# Editing a nanobody against a bacterial iron-sulfur cluster repair di-iron protein

One glutamate on the helical surface of the bacterial iron-sulfur cluster repair di-iron protein makes hydrogen bonds with three residues of the starting nanobody. Nothing here was tested in an assay: both the structures and the effects on binding are computed.

Target sequence: MERVHADKPNVPRGLTKYLTALHEELSSHMMKEEQILFPMIKQGMGRQATGPISVMESEHDEAGELVDVIKHVTQNVTPPQEACTTWKAMYNGINEMIDDLMEHISLENNVLFPRALAGE

Starting nanobody: EVQLVESGGGLVQPGGSLRLSCAASGFDIDVYYMSWVRQAPGKGLEWIGRIGIKGGTAYNPSLKSLVTISRDNSKNTLYLQMNSLRAEDTATYYCARGPQRLPSGLDIWGQGTTVTVSS

Here is the predicted structure of the unmutated complex.
């Protein structure tokens, strides 16, 4: 695919870097949730989970900033008018990933973590 | 392959200023939160501050009037500017990667650079 689009549009610099970083950071984040946080909550130790929850919330902030950068460099994940089908499909995939991530963050920050800290 | 290397430490007079550098390799500093941490002789680690992905900074309240964190993404380098230095600022200064304000939550560390504030 490297030469199909030599003449434009301007491919956002660093997009692959930002997407790779987001993927790696989320993978590490979910592993910490599965190995540490969720077992604590299942055992009724939600009130002792202040430290692990703080870590997860900090990582949500970092991921949110990375999403903001991705949106900025892609003009809110909007393919250029003359982008080829491959680029449009990539942008649709990015949009789906961001939507899923924001839903994950919202559920944890607004429902799961407050309930865990309250002991439920 | 992932490495942080601090530099710019040394001997400085009380009241002086110093700028430390942290050169990153194996990753780009503009996709992570980056922190500075210090350890005075015989003391624990003290988080100094961080710079976020969008360039916003946050500092330890007890140090915020003395320090400024910046970066140059084109050089992949993080900076710590320190002013009005005192003897109690004598420490080894580390850069580290991660969003957590507690040092135990930071995953990649440099070897540190030593700052000595002395007459």
């Amino acid at each position: 695919m490297e030469r199909v689009h030599a003449d434009k549009p301007n491919v956002p610099r660093g997009l692959t870097k930002y997407l790779t970083a987001l993927h790696e950071e989320l993978s590490s984040h979910m592993m910490k949730e599965e190995q540490i946080l969720f077992p604590m909550i299942k055992q009724g130790m939600g009130r002792q989970a202040t430290g692990p929850i703080s870590v997860m919330e900090s990582e949500h902030d970092e991921a949110g900033e990375l999403v903001d950068v991705i949106k900025h460099v892609t003009q809110n994940v909007t393919p250029p008018q003359e982008a080829c089908t491959t680029w449009k499909a990539m942008y649709n995939g990015i949009n789906e990933m961001i939507d899923d991530l924001m839903e994950h963050i919202s559920l944890e920050n607004n429902v799961l973590f407050p309930r865990a800290l309250a002991g439920e | 392959e992932v490495q942080l290397v601090e530099s710019g430490g040394g001997l400085v007079q009380p009241g002086g200023s110093l700028r430390l550098s942290c050169a990153a390799s194996g990753f780009d500093i503009d996709v992570y939160y980056m922190s500075w941490v210090r350890q005075a002789p015989g003391k624990g680690l003290e988080w100094i501050g961080r710079i976020g992905i969008k360039g916003g900074t946050a500092y330890n309240p007890s140090l915020k009037s003395l320090v400024t964190i910046s970066r140059d993404n084109s050089k992949n380098t993080l900076y710590l500017q320190m002013n009005s230095l005192r003897a109690e600022d004598t420490a080894t200064y580390y850069c580290a990667r991660g969003p957590q304000r507690l040092p135990s939550g930071l995953d990649i560390w440099g070897q540190g650079t030593t700052v000595t504030v002395s007459s």

Numbering is sequential along each chain and follows no antibody scheme. That glutamate, the target's Glu65, meets the binder's Tyr33 in CDR1 and Ile53 and Lys54 in CDR2. Salt bridges join binder Asp30 to target Lys17, and binder Lys54 to target Asp68. In CDR3, Pro99 and Gln100 lie against the target's Val55, Ser58, Glu59 and Glu62.

Each mutant is compared with the parent, meaning the best design so far.

## 1. Gln100Ser

Does Gln100Ser, in the binder's CDR3, help or hurt?

Prediction: It hurts badly. Gln100 rests against the target's Val55, and serine has less reach. The mutant cannot be placed on the target reliably, however, so its contacts offer no explanation. The starting design remains the parent.

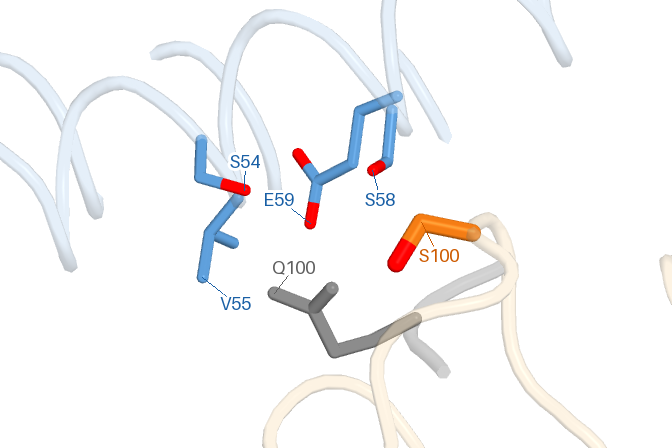
Gln100Ser overlaid on the parent's pose, with the old side chain gray, the new one orange, and target residues Ser54, Val55, Ser58 and Glu59 blue. In every panel, a dashed line is a polar contact in that particular model; a bond that most other predictions lack is treated as absent in the text.

## 2. Gly52Ser

Rank Gly52Ser, in CDR2, against the parent: which binds the target more strongly?

Prediction: The mutant appears stronger. Gly52 only grazes the target's Glu65, whereas serine hydrogen-bonds to it. The bond need not be the cause, since any small side chain might fill space or steady the loop better than flexible glycine. The edit is carried forward.

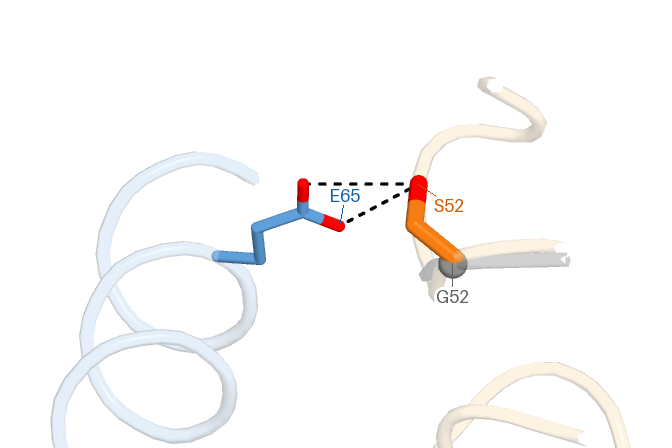
Gly52Ser beside the target's Glu65.

## 3. Tyr32His and Tyr33Phe

Should the CDR1 mutant carrying Tyr32His and Tyr33Phe be considered a downgrade from the parent?

Prediction: No, an upgrade. Tyr32 brushes the target's Glu24, Glu25 and Glu62, while His32 makes a hydrogen bond to Glu25. Phe33 gives up tyrosine's hydrogen bond to target Glu65, but keeps the backbone bond to Glu62 and packs against Asp61 as well as Glu62 and Glu65. Either edit could account for the gain, and both join the parent.

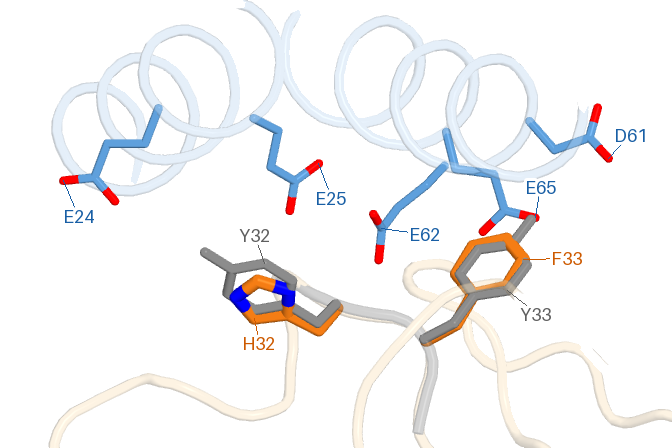
Tyr32His and Tyr33Phe with the target's Glu24, Glu25, Asp61, Glu62 and Glu65.

## 4. Gln100Ser

With Ser52, His32 and Phe33 now in the binder, does Gln100Ser help or hurt?

Prediction: It helps. In this parent, Gln100 lies against the target's Val55 and Ser58 and hydrogen-bonds to Ser58 and the Ser54 backbone. Serine keeps only faint contact with Val55 and Ser58. Elsewhere, binder Asp28 gains a salt bridge to target Lys17, and binder Leu102 settles against target Gly51.

The smaller residue may let this version of the nanobody seat itself better. The same edit did great harm in mutant 1, so its value appears to depend on the surrounding sequence. Ser100 is kept.

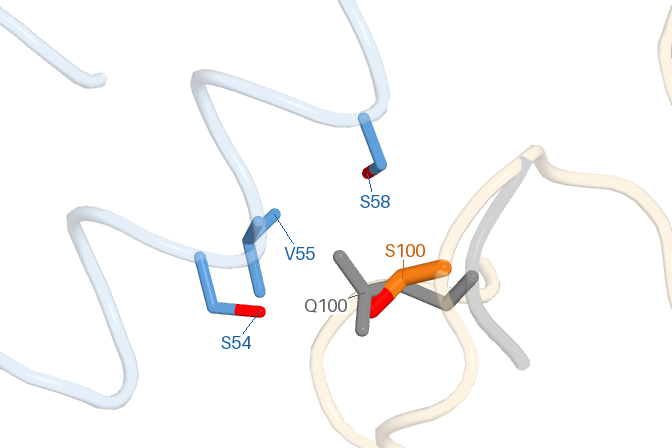
Gln100Ser near the target's Ser54, Val55 and Ser58.

## 5. Phe33Asn

Which binds more strongly, the CDR1 mutant Phe33Asn or the parent?

Prediction: The parent is expected to bind more strongly. Asparagine retains the backbone hydrogen bond and packing with the target's Glu62 but loses Asp61 and Glu65. A broad ring probably covers the carbon portions of these acidic side chains better than a short amide does. Phe33 stays.

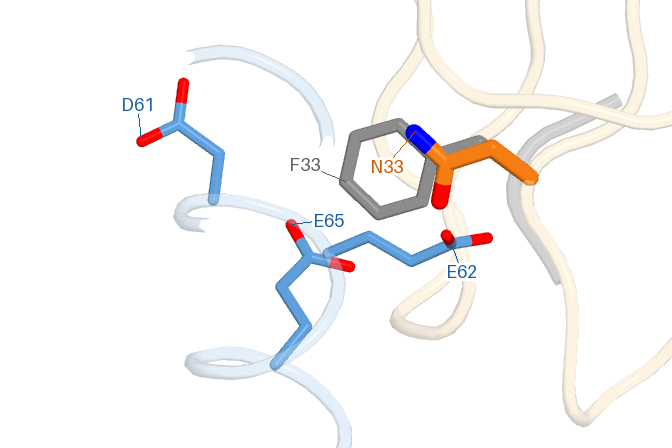
Phe33Asn facing the target's Asp61, Glu62 and Glu65.

## 6. Asp30Glu

Is Asp30Glu, in CDR1, a downgrade from the parent?

Prediction: No, essentially a lateral move. Both acids form a salt bridge with the target's Lys17. The longer glutamate also reaches target Tyr18, adding packing and a hydrogen bond, but the cost of ordering a more flexible side chain may cancel that benefit. The parent keeps Asp30.

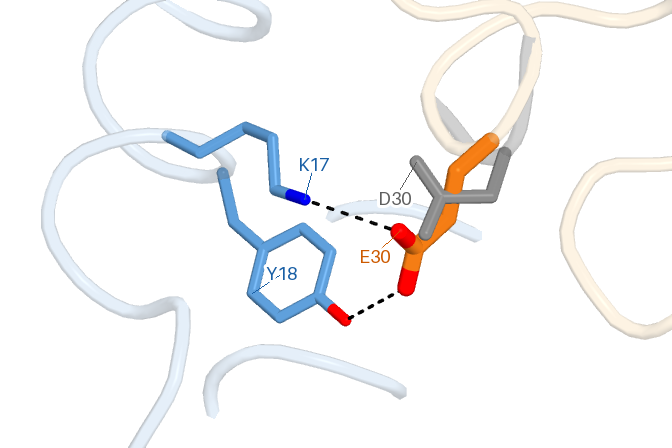
Asp30Glu beside the target's Lys17 and Tyr18.

## 7. Leu102Glu

Does Leu102Glu, in CDR3, help or hurt?

Prediction: Neither. Leucine leans on the target's Gly51, while glutamate leans on Val55, which binder Ser100 now also packs against. Trading a hydrophobic side chain for a charged one with so little effect suggests a tolerant, partly exposed position. The parent is unchanged.

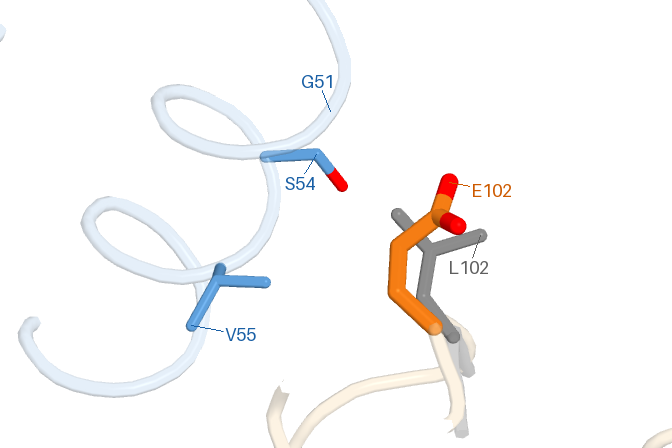
Leu102Glu near the target's Gly51, Ser54 and Val55.

## 8. Phe33Gly

Rank Phe33Gly against the parent: which holds the target more tightly?

Prediction: The parent is modelled as the stronger binder. The backbone hydrogen bond to target Glu62 survives, as it needs no side chain. All the ring's packing disappears, and binder Ile53 no longer packs against target Glu65. As with asparagine, the likely cost is lost surface contact, and the edit is dropped.

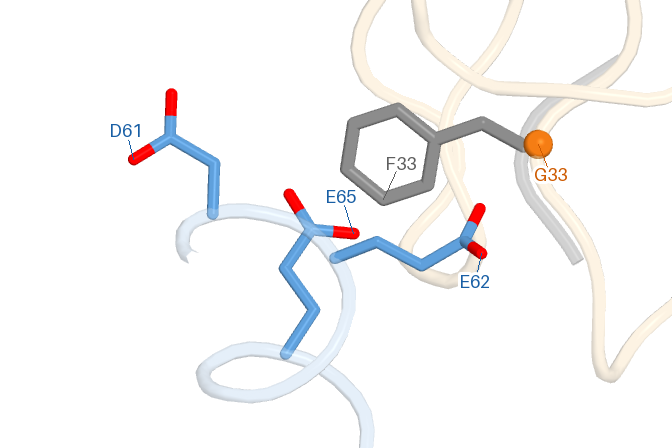
Phe33Gly opposite the target's Asp61, Glu62 and Glu65.

## 9. Pro99His

Should Pro99His, in CDR3, count as a downgrade?

Prediction: Yes, a large one. Proline sits against the target's Ser58, Glu59 and Glu62. Histidine exchanges Glu59 for Asp61 and adds hydrogen bonds to Asp61 and Glu62, yet binder Phe33 loses its backbone bond to target Glu62. Proline's compact, rigid ring may maintain a fit that new polar contacts cannot replace. Pro99 is retained.

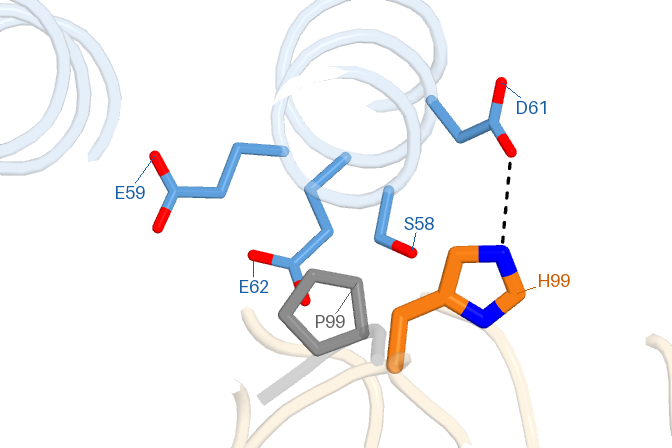
Pro99His among the target's Ser58, Glu59, Asp61 and Glu62.

## 10. Leu102Ile

Does the CDR3 edit Leu102Ile help or hurt?

Prediction: Neither. Isoleucine keeps leucine's contact with the target's Gly51 and adds one with Val55. Taken with the glutamate mutant, this suggests that reaching Val55 from here is worth little. Leu102 remains in the parent.

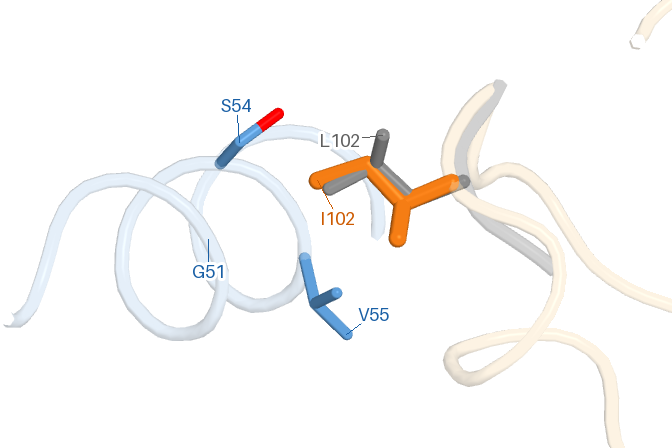
Leu102Ile alongside the target's Gly51, Ser54 and Val55.

## 11. Ser52Ala

Set Ser52Ala, in CDR2, against the parent: which binds more strongly?

Prediction: Neither; they look equivalent. Alanine cannot make serine's hydrogen bond and only skims the target's Glu65. The gain in mutant 2 may therefore owe more to replacing glycine with a small side chain than to the hydroxyl. The parent keeps Ser52.

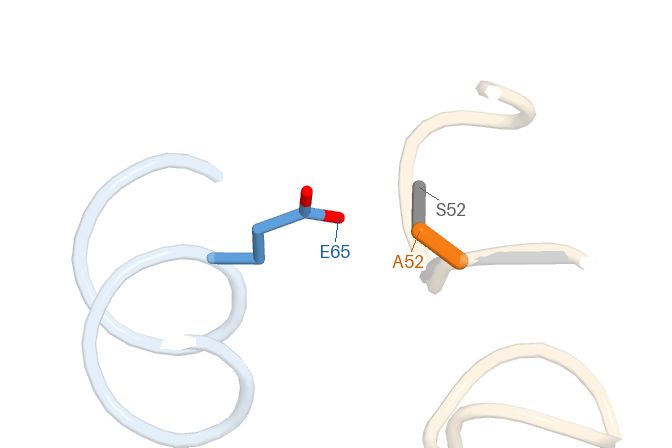
Ser52Ala next to the target's Glu65.

## 12. Gly105Gln

Would Gly105Gln, in CDR3, be a step down from the parent?

Prediction: Yes, a steep one. Gly105 has only slight contact with the target's Val55, and no dependable binding arrangement emerges for the mutant. Glutamine may crowd the interface or disturb a backbone shape that needs glycine, but there are no contacts to confirm either idea. The edit is discarded.

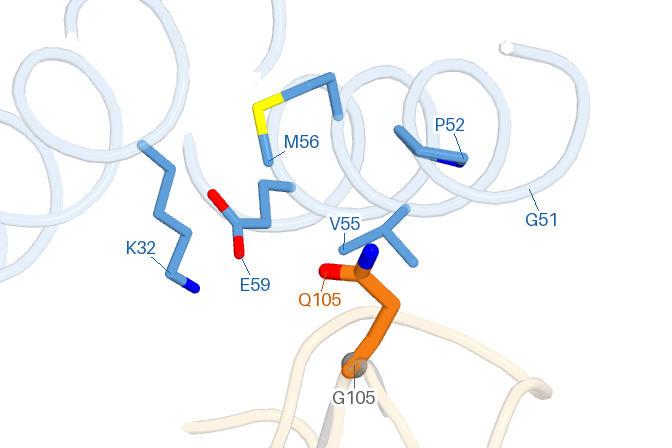
Gly105Gln overlaid on the parent's pose, near the target's Lys32, Gly51, Pro52, Val55, Met56 and Glu59.

## 13. Pro99Gln

Does Pro99Gln help or hurt the binder?

Prediction: It hurts severely. Glutamine makes a backbone hydrogen bond with the target's Ser58 and another bond with Asp61, but proline's packing is gone. So is the salt bridge from binder Asp28 to target Lys17. As with histidine, added hydrogen bonds seem a poor exchange for the shape proline gives CDR3. The parent stands.

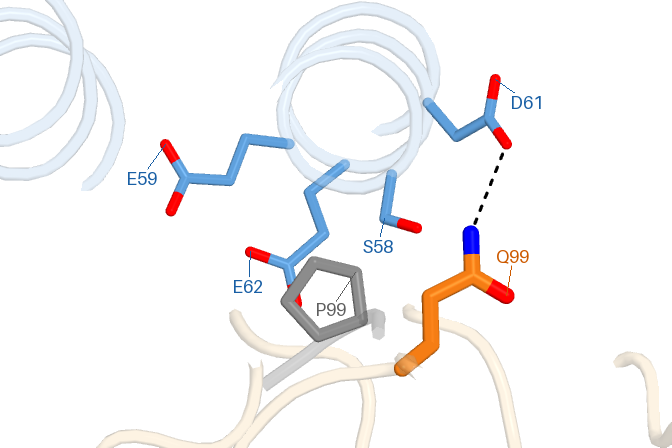
Pro99Gln with the target's Ser58, Glu59, Asp61 and Glu62.

## 14. Ser100Phe

Rank Ser100Phe, in CDR3, against the parent: which is the stronger binder?

Prediction: The parent, by a wide computed margin. Serine lightly touches the target's Val55 and Ser58, whereas phenylalanine rests on Ser54. Both contacts gained in mutant 4 vanish: binder Asp28's salt bridge to target Lys17 and binder Leu102's packing against target Gly51. Bulk here probably undoes the seating that serine permits in this parent, so Ser100 stays.

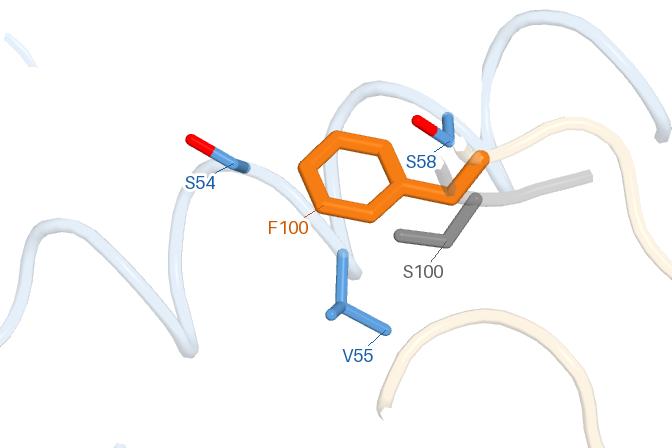
Ser100Phe beside the target's Ser54, Val55 and Ser58.

## 15. Asp30Pro

Should Asp30Pro, in CDR1, be considered a downgrade?

Prediction: Yes, a major one. Aspartate pairs with the target's Lys17, while proline has no charge to offer and restricts the backbone. Either change could matter, but the mutant's position on the target is too uncertain to tell. The edit is not kept.

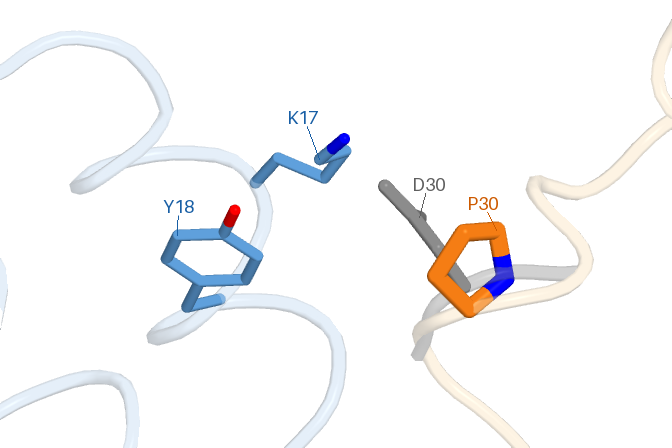
Asp30Pro overlaid on the parent's pose, by the target's Lys17 and Tyr18.

## 16. Ser52Thr and Ile53Pro

Do the CDR2 edits Ser52Thr and Ile53Pro together help or hurt?

Prediction: They hurt greatly. Threonine preserves the hydrogen bond to the target's Glu65. Proline still touches Glu65 but loses isoleucine's backbone bond to it, along with packing against target Glu62 and Leu66. Binder Asp28 also loses its salt bridge, and binder Phe33 and Lys54 stop packing against target Asp61 and Asp68, respectively.

Proline, which has no backbone NH to donate, is the likelier cause, although neither edit is tested alone. Both are dropped.

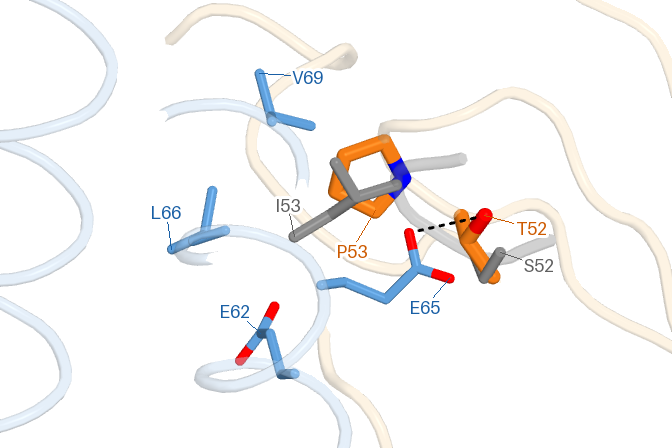
Ser52Thr and Ile53Pro with the target's Glu62, Glu65, Leu66 and Val69.

## What this target wants from a binder

The best design is mutant 4, which carries Tyr32His, Tyr33Phe, Gly52Ser and Gln100Ser. It is predicted to bind far better than the start, and its interface is modelled with confidence.

Final nanobody: EVQLVESGGGLVQPGGSLRLSCAASGFDIDVHFMSWVRQAPGKGLEWIGRISIKGGTAYNPSLKSLVTISRDNSKNTLYLQMNSLRAEDTATYYCARGPSRLPSGLDIWGQGTTVTVSS

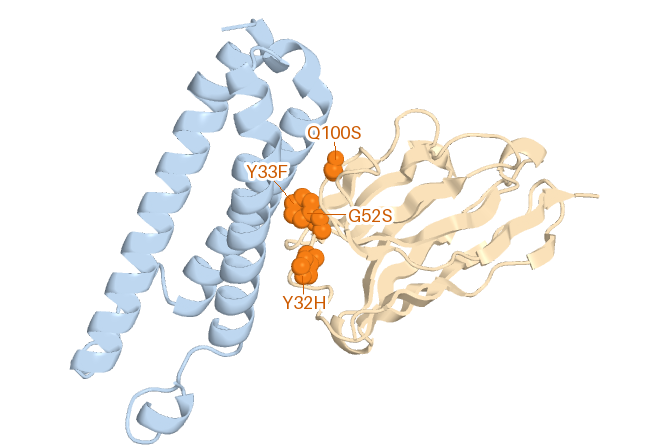
The whole final complex, with the target pale blue, the binder pale orange and the side chains that differ from the start as orange spheres.

The predictions favor covering this acidic helical surface with nonpolar side chains, supported by backbone hydrogen bonds. Binder position 33 does best with an aromatic ring across the target's Asp61, Glu62 and Glu65. Binder Pro99 fits against target Ser58, Glu59 and Glu62, while binder Ile53 reaches target Leu66 and bonds to Glu65 through its backbone. Binder Val31, never varied, covers target Lys17, Tyr18 and Ala21.

Complementary charges complete the modelled interface: binder Asp28 and either acid at position 30 face the target's Lys17, and binder Lys54 faces its Asp68. The predictions also favor serine or alanine at binder position 52, glycine at 105, and serine at 100 once the other three retained edits are present. Position 102 accepts leucine, isoleucine or glutamate about equally.

They disfavor removing the binder's ring at 33, replacing Pro99, adding bulk at 100 or 105 in the final design, and putting proline at 30 or, probably, 53. An extra hydrogen bond is a poor guide to predicted binding when it comes at the expense of contacts elsewhere.